The binder covers a largely helical surface of a bacterial AraC/XylS-type helix-turn-helix protein. That surface runs from a nonpolar patch near the target's N-terminus, across a central helix and the loop before it, to a helix end and loop near the C-terminus.

Target: MSIQLKQLGFELLDDTRKQQIEKIKSVVIEHVHYSTDKKFPFAEIISKALHKEYSQLSKLFSETEGVTIEHYVIIQKIEKAKELLAYNEMNLNEISFKLGYSSVAHLSTQFKKVTGFTPSQFKAQGIHLRKSISDL

Starting minibinder, 80 residues: SSRFEELAEAVKAGARRALFPEDLERIAREIKEEFRGESREWWISGLLFLREFLRRDESLTLLERYYFHRIMRYLAELVQ

Predicted structure:
Amino acid sequence: MSIQLKQLGFELLDDTRKQQIEKIKSVVIEHVHYSTDKKFPFAEIISKALHKEYSQLSKLFSETEGVTIEHYVIIQKIEKAKELLAYNEMNLNEISFKLGYSSVAHLSTQFKKVTGFTPSQFKAQGIHLRKSISDL
Amino acid sequence: SSRFEELAEAVKAGARRALFPEDLERIAREIKEEFRGESREWWISGLLFLREFLRRDESLTLLERYYFHRIMRYLAELVQ
């Protein structure tokens, strides 16, 4: 493996670090996408799951993934919101409640901050493209 | 502009057009194909350029920055 790629932080995480990153992602995704529990004390849960101090895991994650674990949680909530909007199965009130937002306004503000679009703008753009992804 | 600047703009455009994270590996492969014929050393230098480009860029949203980073990692895997 090229030392140059290692110095970039690409590709060359050892197996232990790769497993830690994948476990952190798995914990976040499982809670955000599949759990019915709206409470997510992710720092405590992640620290317990990996048997390591959260600060160590947070540093590793941000150095590897380019975003903090906190931002990754937000990203995953917004990714789930995009999915729910694209399938048109829930209204914004239902999505806000499911994802633990205090209001539609809270969801809409964060959605726009994170994606650059309001939920309505995204929905208008994403309907036909979501069908293309399904056809894969 | 340089060939590396073309690469960076392609990755940035890819990050902006991706609707879901499932798009990102395909987008990376499309970019790799667009720049086919470049050496491994060229790609290593390009990835270094992309990292610095992302560090200095102020125009991407949080999600777009994350998508850009993920495209870079997929490109690094393909370079190996």
């Amino acid at each position: 493996m090229s030392i140059q790629l290692k110095q970039l932080g690409f590709e060359l995480l050892d197996d232990t670090r790769k497993q830690q990153i994948e476990k952190i992602k798995s914990v976040v995704i499982e809670h955000v996408h599949y759990s019915t529990d709206k409470k997510f004390p992710f720092a405590e849960i992640i620290s317990k799951a990996l048997h390591k101090e959260y600060s160590q895991l947070s540093k590793l994650f941000s150095e590897t993934e380019g975003v903090t674990i906190e931002h990754y949680v937000i990203i995953q909530k917004i990714e789930k919101a995009k999915e729910l909007l694209a399938y048109n199965e829930m209204n914004l009130n239902e999505i806000s409640f499911k994802l633990g937002y205090s209001s539609v306004a809270h969801l809409s503000t964060q959605f726009k901050k994170v994606t650059g679009f309001t939920p309505s703008q995204f929905k208008a753009q994403g309907i036909h493209l979501r069908k293309s992804i399904s056809d894969l | 502009s340089s060939r590396f600047e073309e690469l960076a703009e392609a990755v940035k455009a890819g990050a902006r057009r991706a609707l879901f994270p499932e798009d990102l590996e395909r987008i990376a492969r499309e970019i790799k194909e667009e720049f086919r014929g470049e050496s491994r050393e060229w790609w290593i230098s390009g990835l270094l350029f992309l990292r610095e480009f992302l560090r200095r860029d102020e125009s991407l949203t949080l999600l777009e920055r994350y998508y850009f980073h993920r495209i870079m990692r997929y490109l690094a895997e393909l370079v190996q």

The structures here are all models, so read every effect on binding as a prediction and not a measurement. Each candidate is compared with the parent sequence, meaning the best design up to that point.

## Candidate 1: Q80R

Gln80, the binder's last residue, rests on target Leu5 and hydrogen bonds to target Glu11. The Q80R mutant should bind far less avidly than the parent sequence. No reliable pose emerges. Arginine might seem a natural partner for glutamate, but its long, charged side chain may fit poorly beside Leu5.

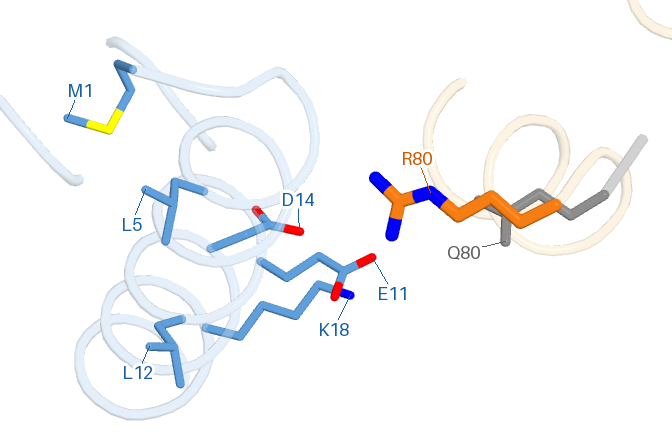
Q80R near target Leu5 and Glu11, with the old side chain gray, the new one orange and target residues blue. Throughout, dashed lines are the polar contacts of just the one model drawn; some don't hold up in repeat predictions, and the text doesn't count them.

## Candidate 2: L48R+R73I

Leu48, in binder helix 3, packs against target Leu8, while Arg73 in helix 4 only grazes target Phe10, Glu11 and Thr64. Relative to the parent sequence, predicted binding deteriorates. Arg48 still reaches Leu8 and Ile73 settles on Phe10, but binder Phe20 loses target Arg130. A charge beside Leu8 could be costly, though neither mutation is tested alone.

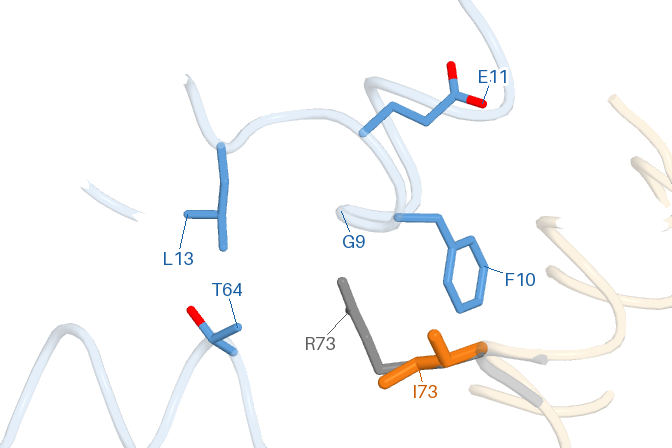
R73I with target Phe10, Glu11 and Thr64.

## Candidate 3: Y66M

Tyr66, in binder helix 4, lies against target Val67, Tyr72 and Ile75. Y66M is predicted to weaken binding. The complex cannot be modelled with confidence. Methionine is hydrophobic too, so what is probably missing is the broad, rigid face of a ring.

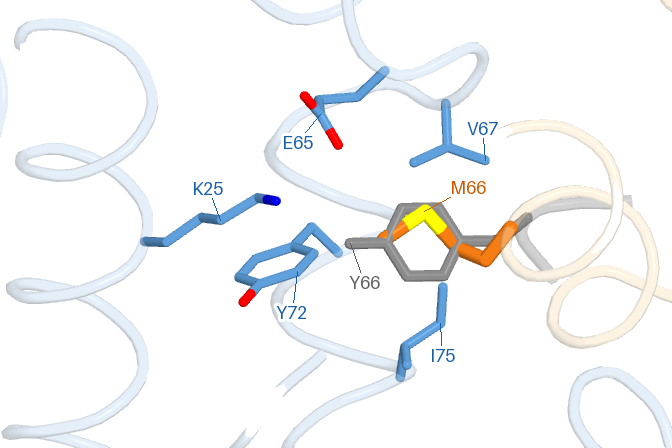
Y66M with target Val67, Tyr72 and Ile75.

## Candidate 4: I44L+Y67Q

Ile44, in binder helix 3, touches target Gln4 and Leu5, and Tyr67 in helix 4 hydrogen bonds to target Glu79 and Lys82. What this pair does to modelled binding is weaken it. Leu44 keeps only Leu5, and Gln67 finds no lasting partner. Glutamine may be too short to reach the charged pair, although both mutations could contribute.

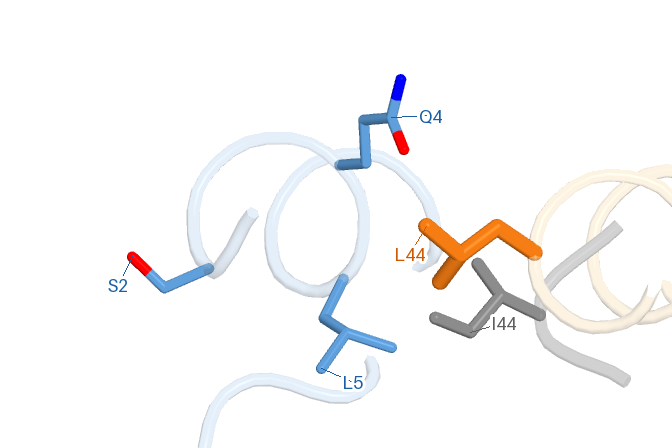
I44L with target Gln4 and Leu5.

## Candidate 5: L62A

Leu62, early in binder helix 4, sits on target His71 and Ile75. Checked in silico, L62A looks like a major downgrade. It yields no dependable pose, plausibly because a methyl group leaves empty the space that leucine fills.

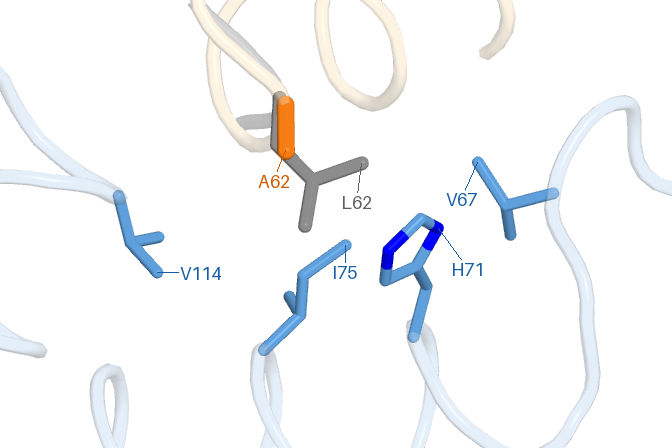
L62A with target His71, Ile75 and Val114.

## Candidate 6: L48W+Q80L

Binder Leu48 contacts target Leu8, and Gln80 contacts target Leu5 and Glu11. This mutant should bind much less avidly than the parent sequence. Its placement is uncertain. Tryptophan may crowd Leu8, and leucine cannot hydrogen bond to Glu11, but the two effects can't be separated.

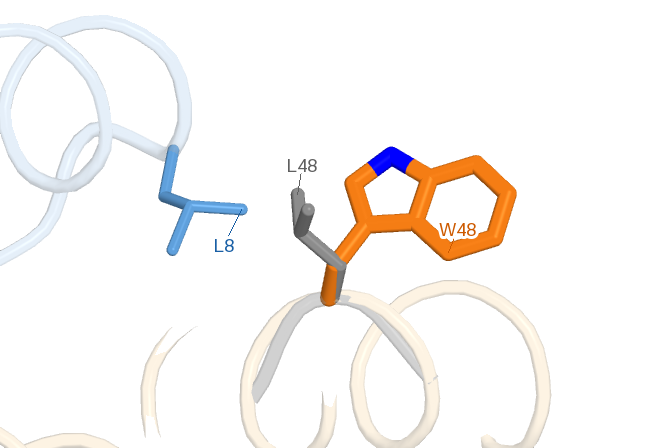
L48W beside target Leu8, with the variant overlaid on the parent's pose.

## Candidate 7: L47Y+L63A+E77S

Binder Leu47 touches target Phe10, and Glu77 sits near the like charge of target Glu11. Leu63 packs on target Ile75 and Val114, sharing a backbone hydrogen bond with the latter. Predicted binding deteriorates sharply, and no convincing complex forms. Any relief of charge repulsion is presumably outweighed by lost packing at 63 or extra bulk at 47.

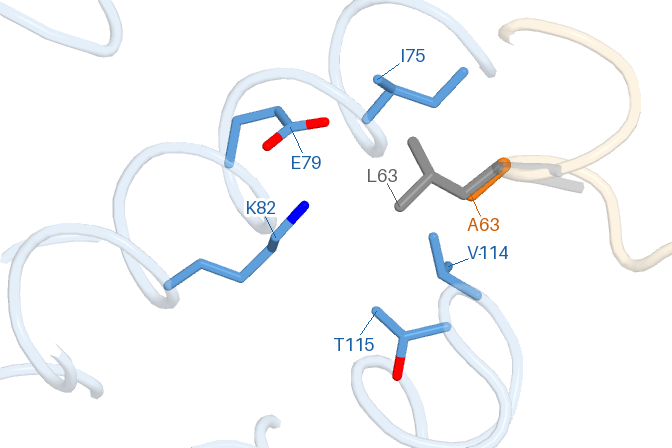
L63A near target Ile75 and Val114, with the variant overlaid on the parent's pose.

## Candidate 8: T61M+Y66M+E77R

Thr61, in the binder loop before helix 4, hydrogen bonds to the backbone of target Val114. Tyr66 covers target Val67, Tyr72 and Ile75, and Glu77 neighbors target Glu11. Together these mutations are expected to weaken binding greatly. There is no trustworthy pose. Y66M is already unfavorable alone, and removing the threonine hydroxyl may add to the damage.

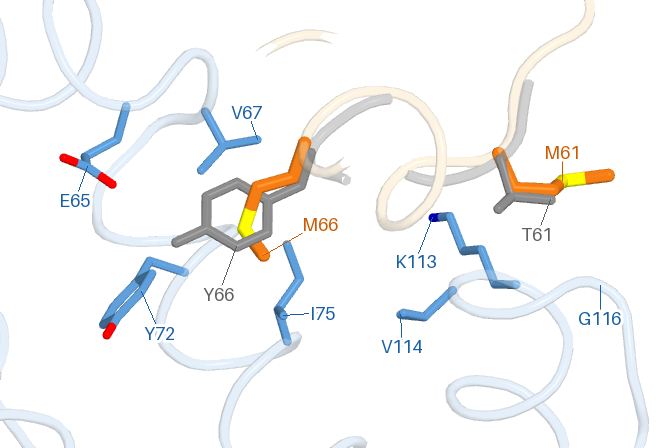
Y66M and T61M with target Val67, Tyr72, Ile75 and Val114.

## Candidate 9: E22A+A76K

Binder Glu22, in a loop, has no steady target contact, and Ala76 in helix 4 just brushes target Glu11. The computed effect is to strengthen binding, so this becomes the parent sequence. Lys76 packs on target Leu5 and Phe10, probably through its hydrocarbon stem. Binder Arg73 gains a salt bridge to target Glu65, though it also nears target Lys25. Ala22 stays off the target, but an indirect contribution remains possible.

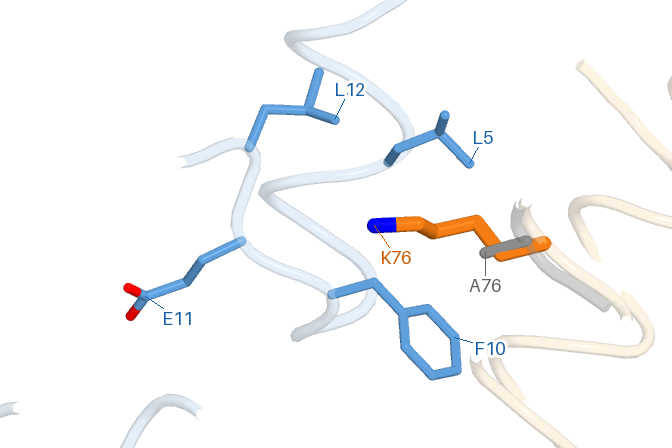
A76K with target Leu5, Phe10 and Glu11.

## Candidate 10: F20L+I44S

Phe20, in binder helix 1, packs against target Lys82 and Phe122, and Ile44 now rests on target Leu8. In silico, this looks like a severe downgrade. The model finds no secure pose. Both mutations remove nonpolar surface, which could loosen both ends of the interface.

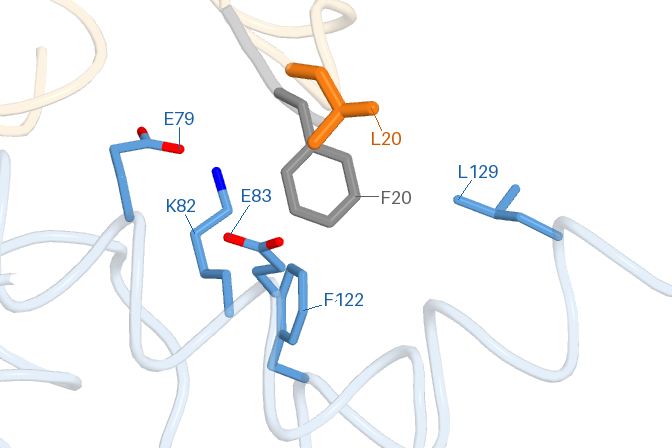
F20L with target Lys82 and Phe122.

## Candidate 11: I44M

Here binder Ile44, on target Leu8, changes alone. The I44M mutant should bind less avidly than the parent sequence. Met44 makes no steady contact, binder Leu48 loses Leu8, and binder Leu47 and Lys76 lose target Phe10. Isoleucine's compact, branched shape seems to help seat this whole patch.

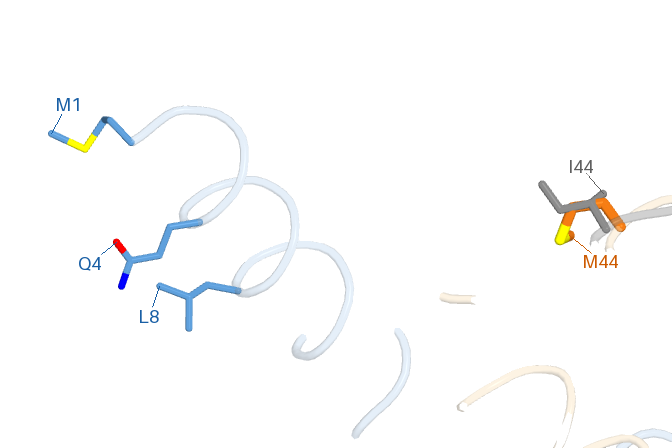
I44M with target Gln4 and Leu8.

## Candidate 12: F20H

Binder Phe20 lies against target Lys82 and Phe122. With F20H, predicted binding deteriorates steeply. No credible pose remains, which suggests that a smaller, polar ring cannot replace phenylalanine's hydrophobic face.

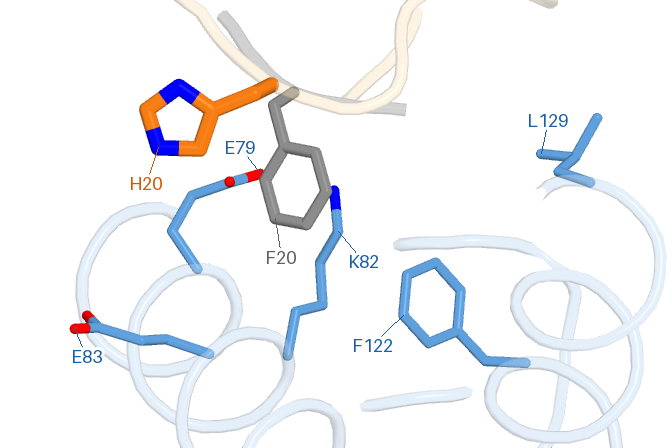
F20H with target Lys82 and Phe122.

## Candidate 13: R51Q+Y66F+Q80I

Arg51, in binder helix 3, packs on target Leu8 and hydrogen bonds to the backbone of target Gln7. Tyr66 covers target Val67, Tyr72 and Ile75, while Gln80 touches target Leu5. The trio leaves modelled binding about unchanged, and the parent sequence stays. Phe66 keeps all of tyrosine's partners, so the hydroxyl appears dispensable. Gln51 bonds to the Leu8 backbone and Ile80 hardly reaches Leu5, while binder Leu47 and Leu48 pick up target Leu8 and Gln7, respectively.

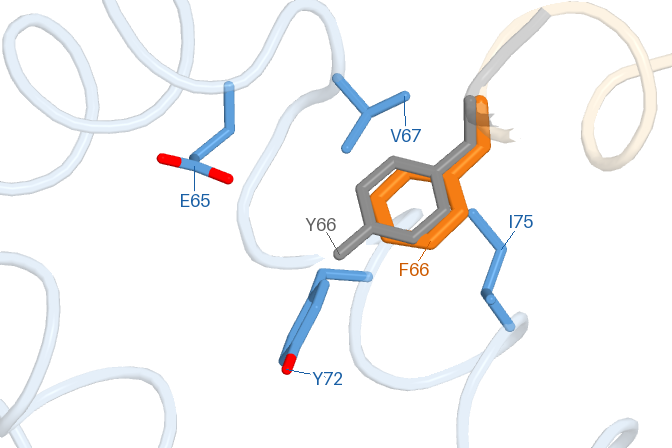
Y66F with target Val67, Tyr72 and Ile75.

## Candidate 14: L48Q+Y66W+H69R

Binder Leu48 touches target Leu8, and Tyr66 covers target Val67, Tyr72 and Ile75. His69, in helix 4, hydrogen bonds to the backbone of target Thr64 and Glu65 and packs on Glu65 and Gly66. The predicted effect is to leave binding roughly as is, so nothing carries forward. Trp66 adds Glu65 to the ring's contacts, and Arg69 reproduces histidine's. However, Gln48 leaves Leu8, and binder Leu47 and Lys76 lose target Phe10, so gains and losses may cancel.

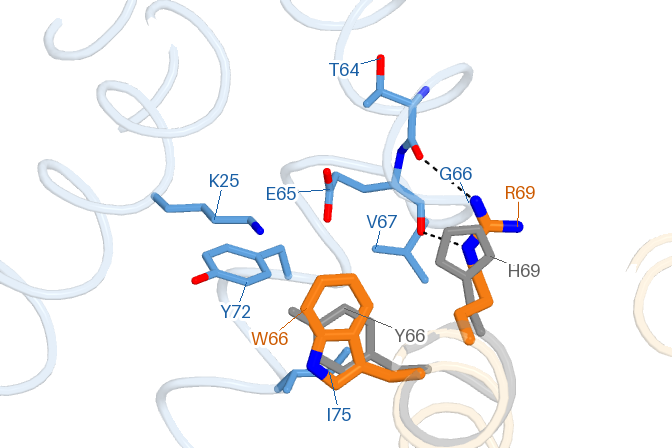
Y66W and H69R with target Thr64, Glu65, Val67, Tyr72 and Ile75.

## Candidate 15: L48Q+T61V+L63V

Binder Leu48 touches target Leu8. Thr61 and Leu63 both hydrogen bond to the backbone of target Val114 and pack on Thr115, with Leu63 also against Val114 and Ile75. Checked in silico, this looks like a large downgrade. Val61 loses its hydrogen bond, and Val63 keeps its own but no longer reaches Ile75. The Leu8 and Phe10 losses of candidate 14 recur. Since that candidate tolerates L48Q, the valines are the likelier cause.

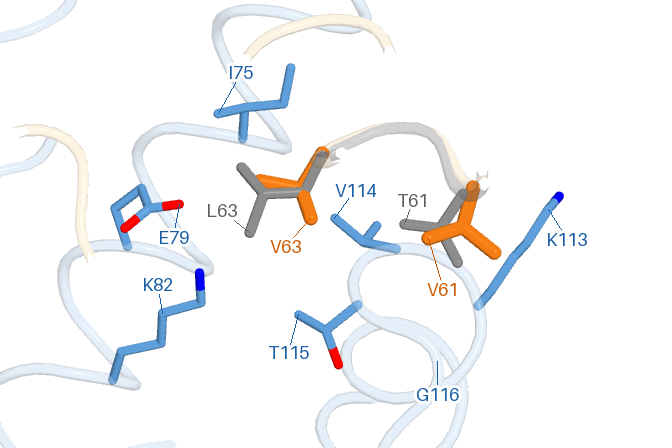
L63V and T61V with target Ile75, Val114 and Thr115.

## Candidate 16: R40F+L47W+R73H

Arg40, in binder helix 3, has no steady target contact. Leu47 touches target Phe10, and Arg73 pairs with target Glu65 near Lys25. This mutant should bind less avidly than the parent sequence. None of the new rings engages the target consistently, so the lost packing and salt bridge may account for the drop.

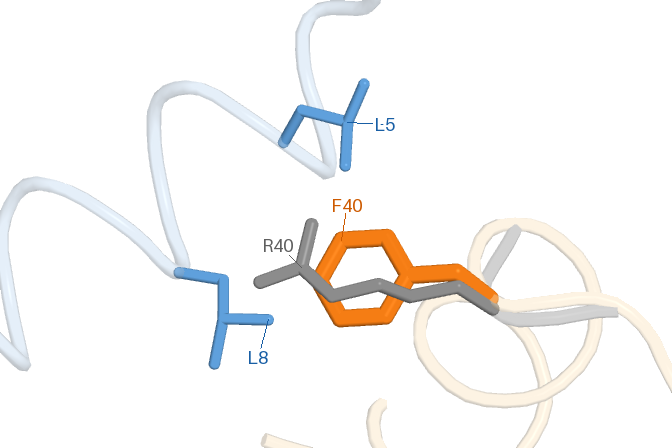
R40F near target Leu5 and Leu8, with the parent overlaid on the new pose.

## Candidate 17: P21A+L54R+K76V

Binder Pro21, in a loop, packs on target Glu79. Leu54 in helix 3 has no steady target contact, and Lys76 lies on target Leu5 and Phe10. Predicted binding improves, making this the new parent sequence. Ala21 hydrogen bonds to Glu79 through its backbone, plausibly using the amide hydrogen that proline lacks. Arg54 packs on target Gly66 and bonds to its backbone, and Val76 keeps Phe10. Binder Arg73 moves away from target Glu65 and Lys25. The new hydrogen bonds may explain the gain, but no mutation is isolated.

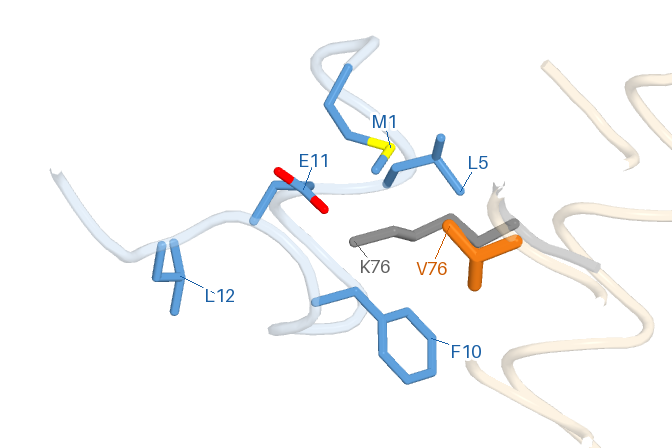
K76V with target Leu5 and Phe10.

## Candidate 18: R51K

Binder Arg51 now packs on target Leu8 and hydrogen bonds to its backbone. R51K is predicted to strengthen binding, and it joins the parent sequence. Lys51 keeps both interactions and adds packing on target Phe10. Its slimmer tip probably lets the chain lie closer to the ring.

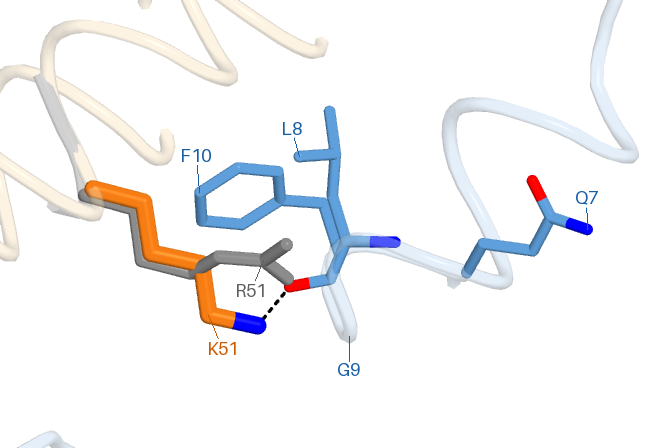
R51K with target Leu8 and Phe10.

## Candidate 19: R73E+V76K

Binder Arg73 and Val76 both rest on target Phe10. The modelled effect of this pair is to weaken binding. Glu73 loses contact and Lys76 only skims the patch. Binder Lys51 also loses its hydrogen bond, Met72 leaves Phe10 and Thr61 leaves target Thr115, although His69 gains a bond to the target Glu65 backbone. Lys76 belonged to an earlier improvement, so Glu73 or the changed surroundings may be responsible.

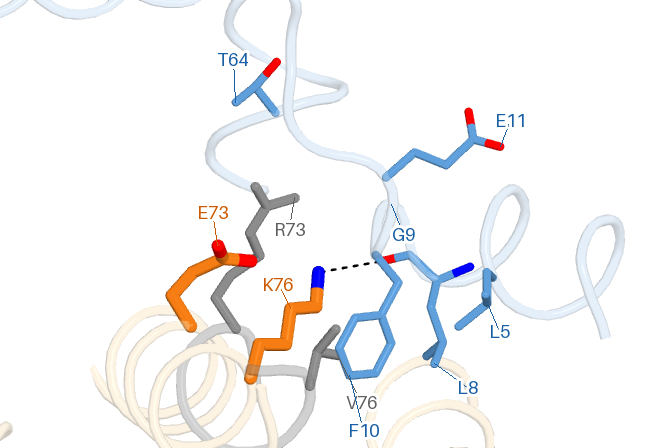
V76K and R73E with target Leu8, Phe10 and Glu11.

## The resulting design

Candidate 18 is the best overall, carrying P21A+E22A+R51K+L54R+A76V. It is predicted to bind far better than the starting design, with a confidently modelled interface.

Final sequence: SSRFEELAEAVKAGARRALFAADLERIAREIKEEFRGESREWWISGLLFLKEFRRRDESLTLLERYYFHRIMRYLVELVQ

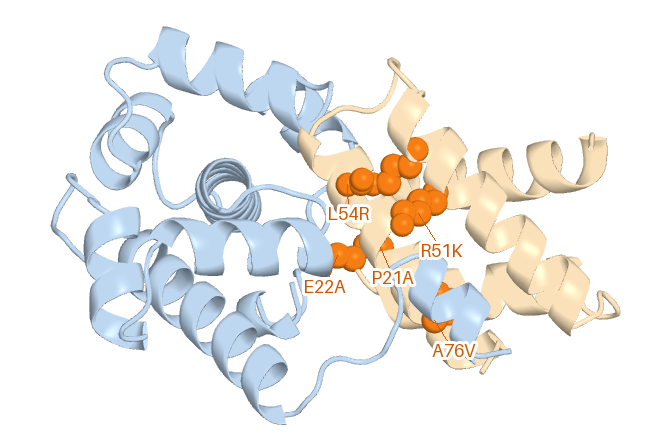
The final complex, with the target pale blue, the binder pale orange and side chains that differ from the start as orange spheres.

At the center, the predictions favor leucines at binder positions 62 and 63 against target Ile75 and Val114, and an aromatic ring at 66 over target Val67, Tyr72 and Ile75. On one flank they favor binder Phe20 against target Phe122. On the other they favor Ile44 near the target's N-terminus, with Lys51, Met72, Arg73 and Val76 gathered around target Phe10.

Polar groups appear most useful where they meet the target's backbone: binder Lys51 at Leu8, Arg54 at Gly66, Thr61 at Val114, and His69 (or arginine) at Thr64. Binder Tyr67 complements these by reaching target Glu79 and Lys82.

The models argue against shrinking the central leucines, methionine at 44 or 66, histidine at 20 and arginine at 80. Bulky rings at 47 or 48 and glutamate at 73 also look unfavorable, though that evidence comes only from combined mutations.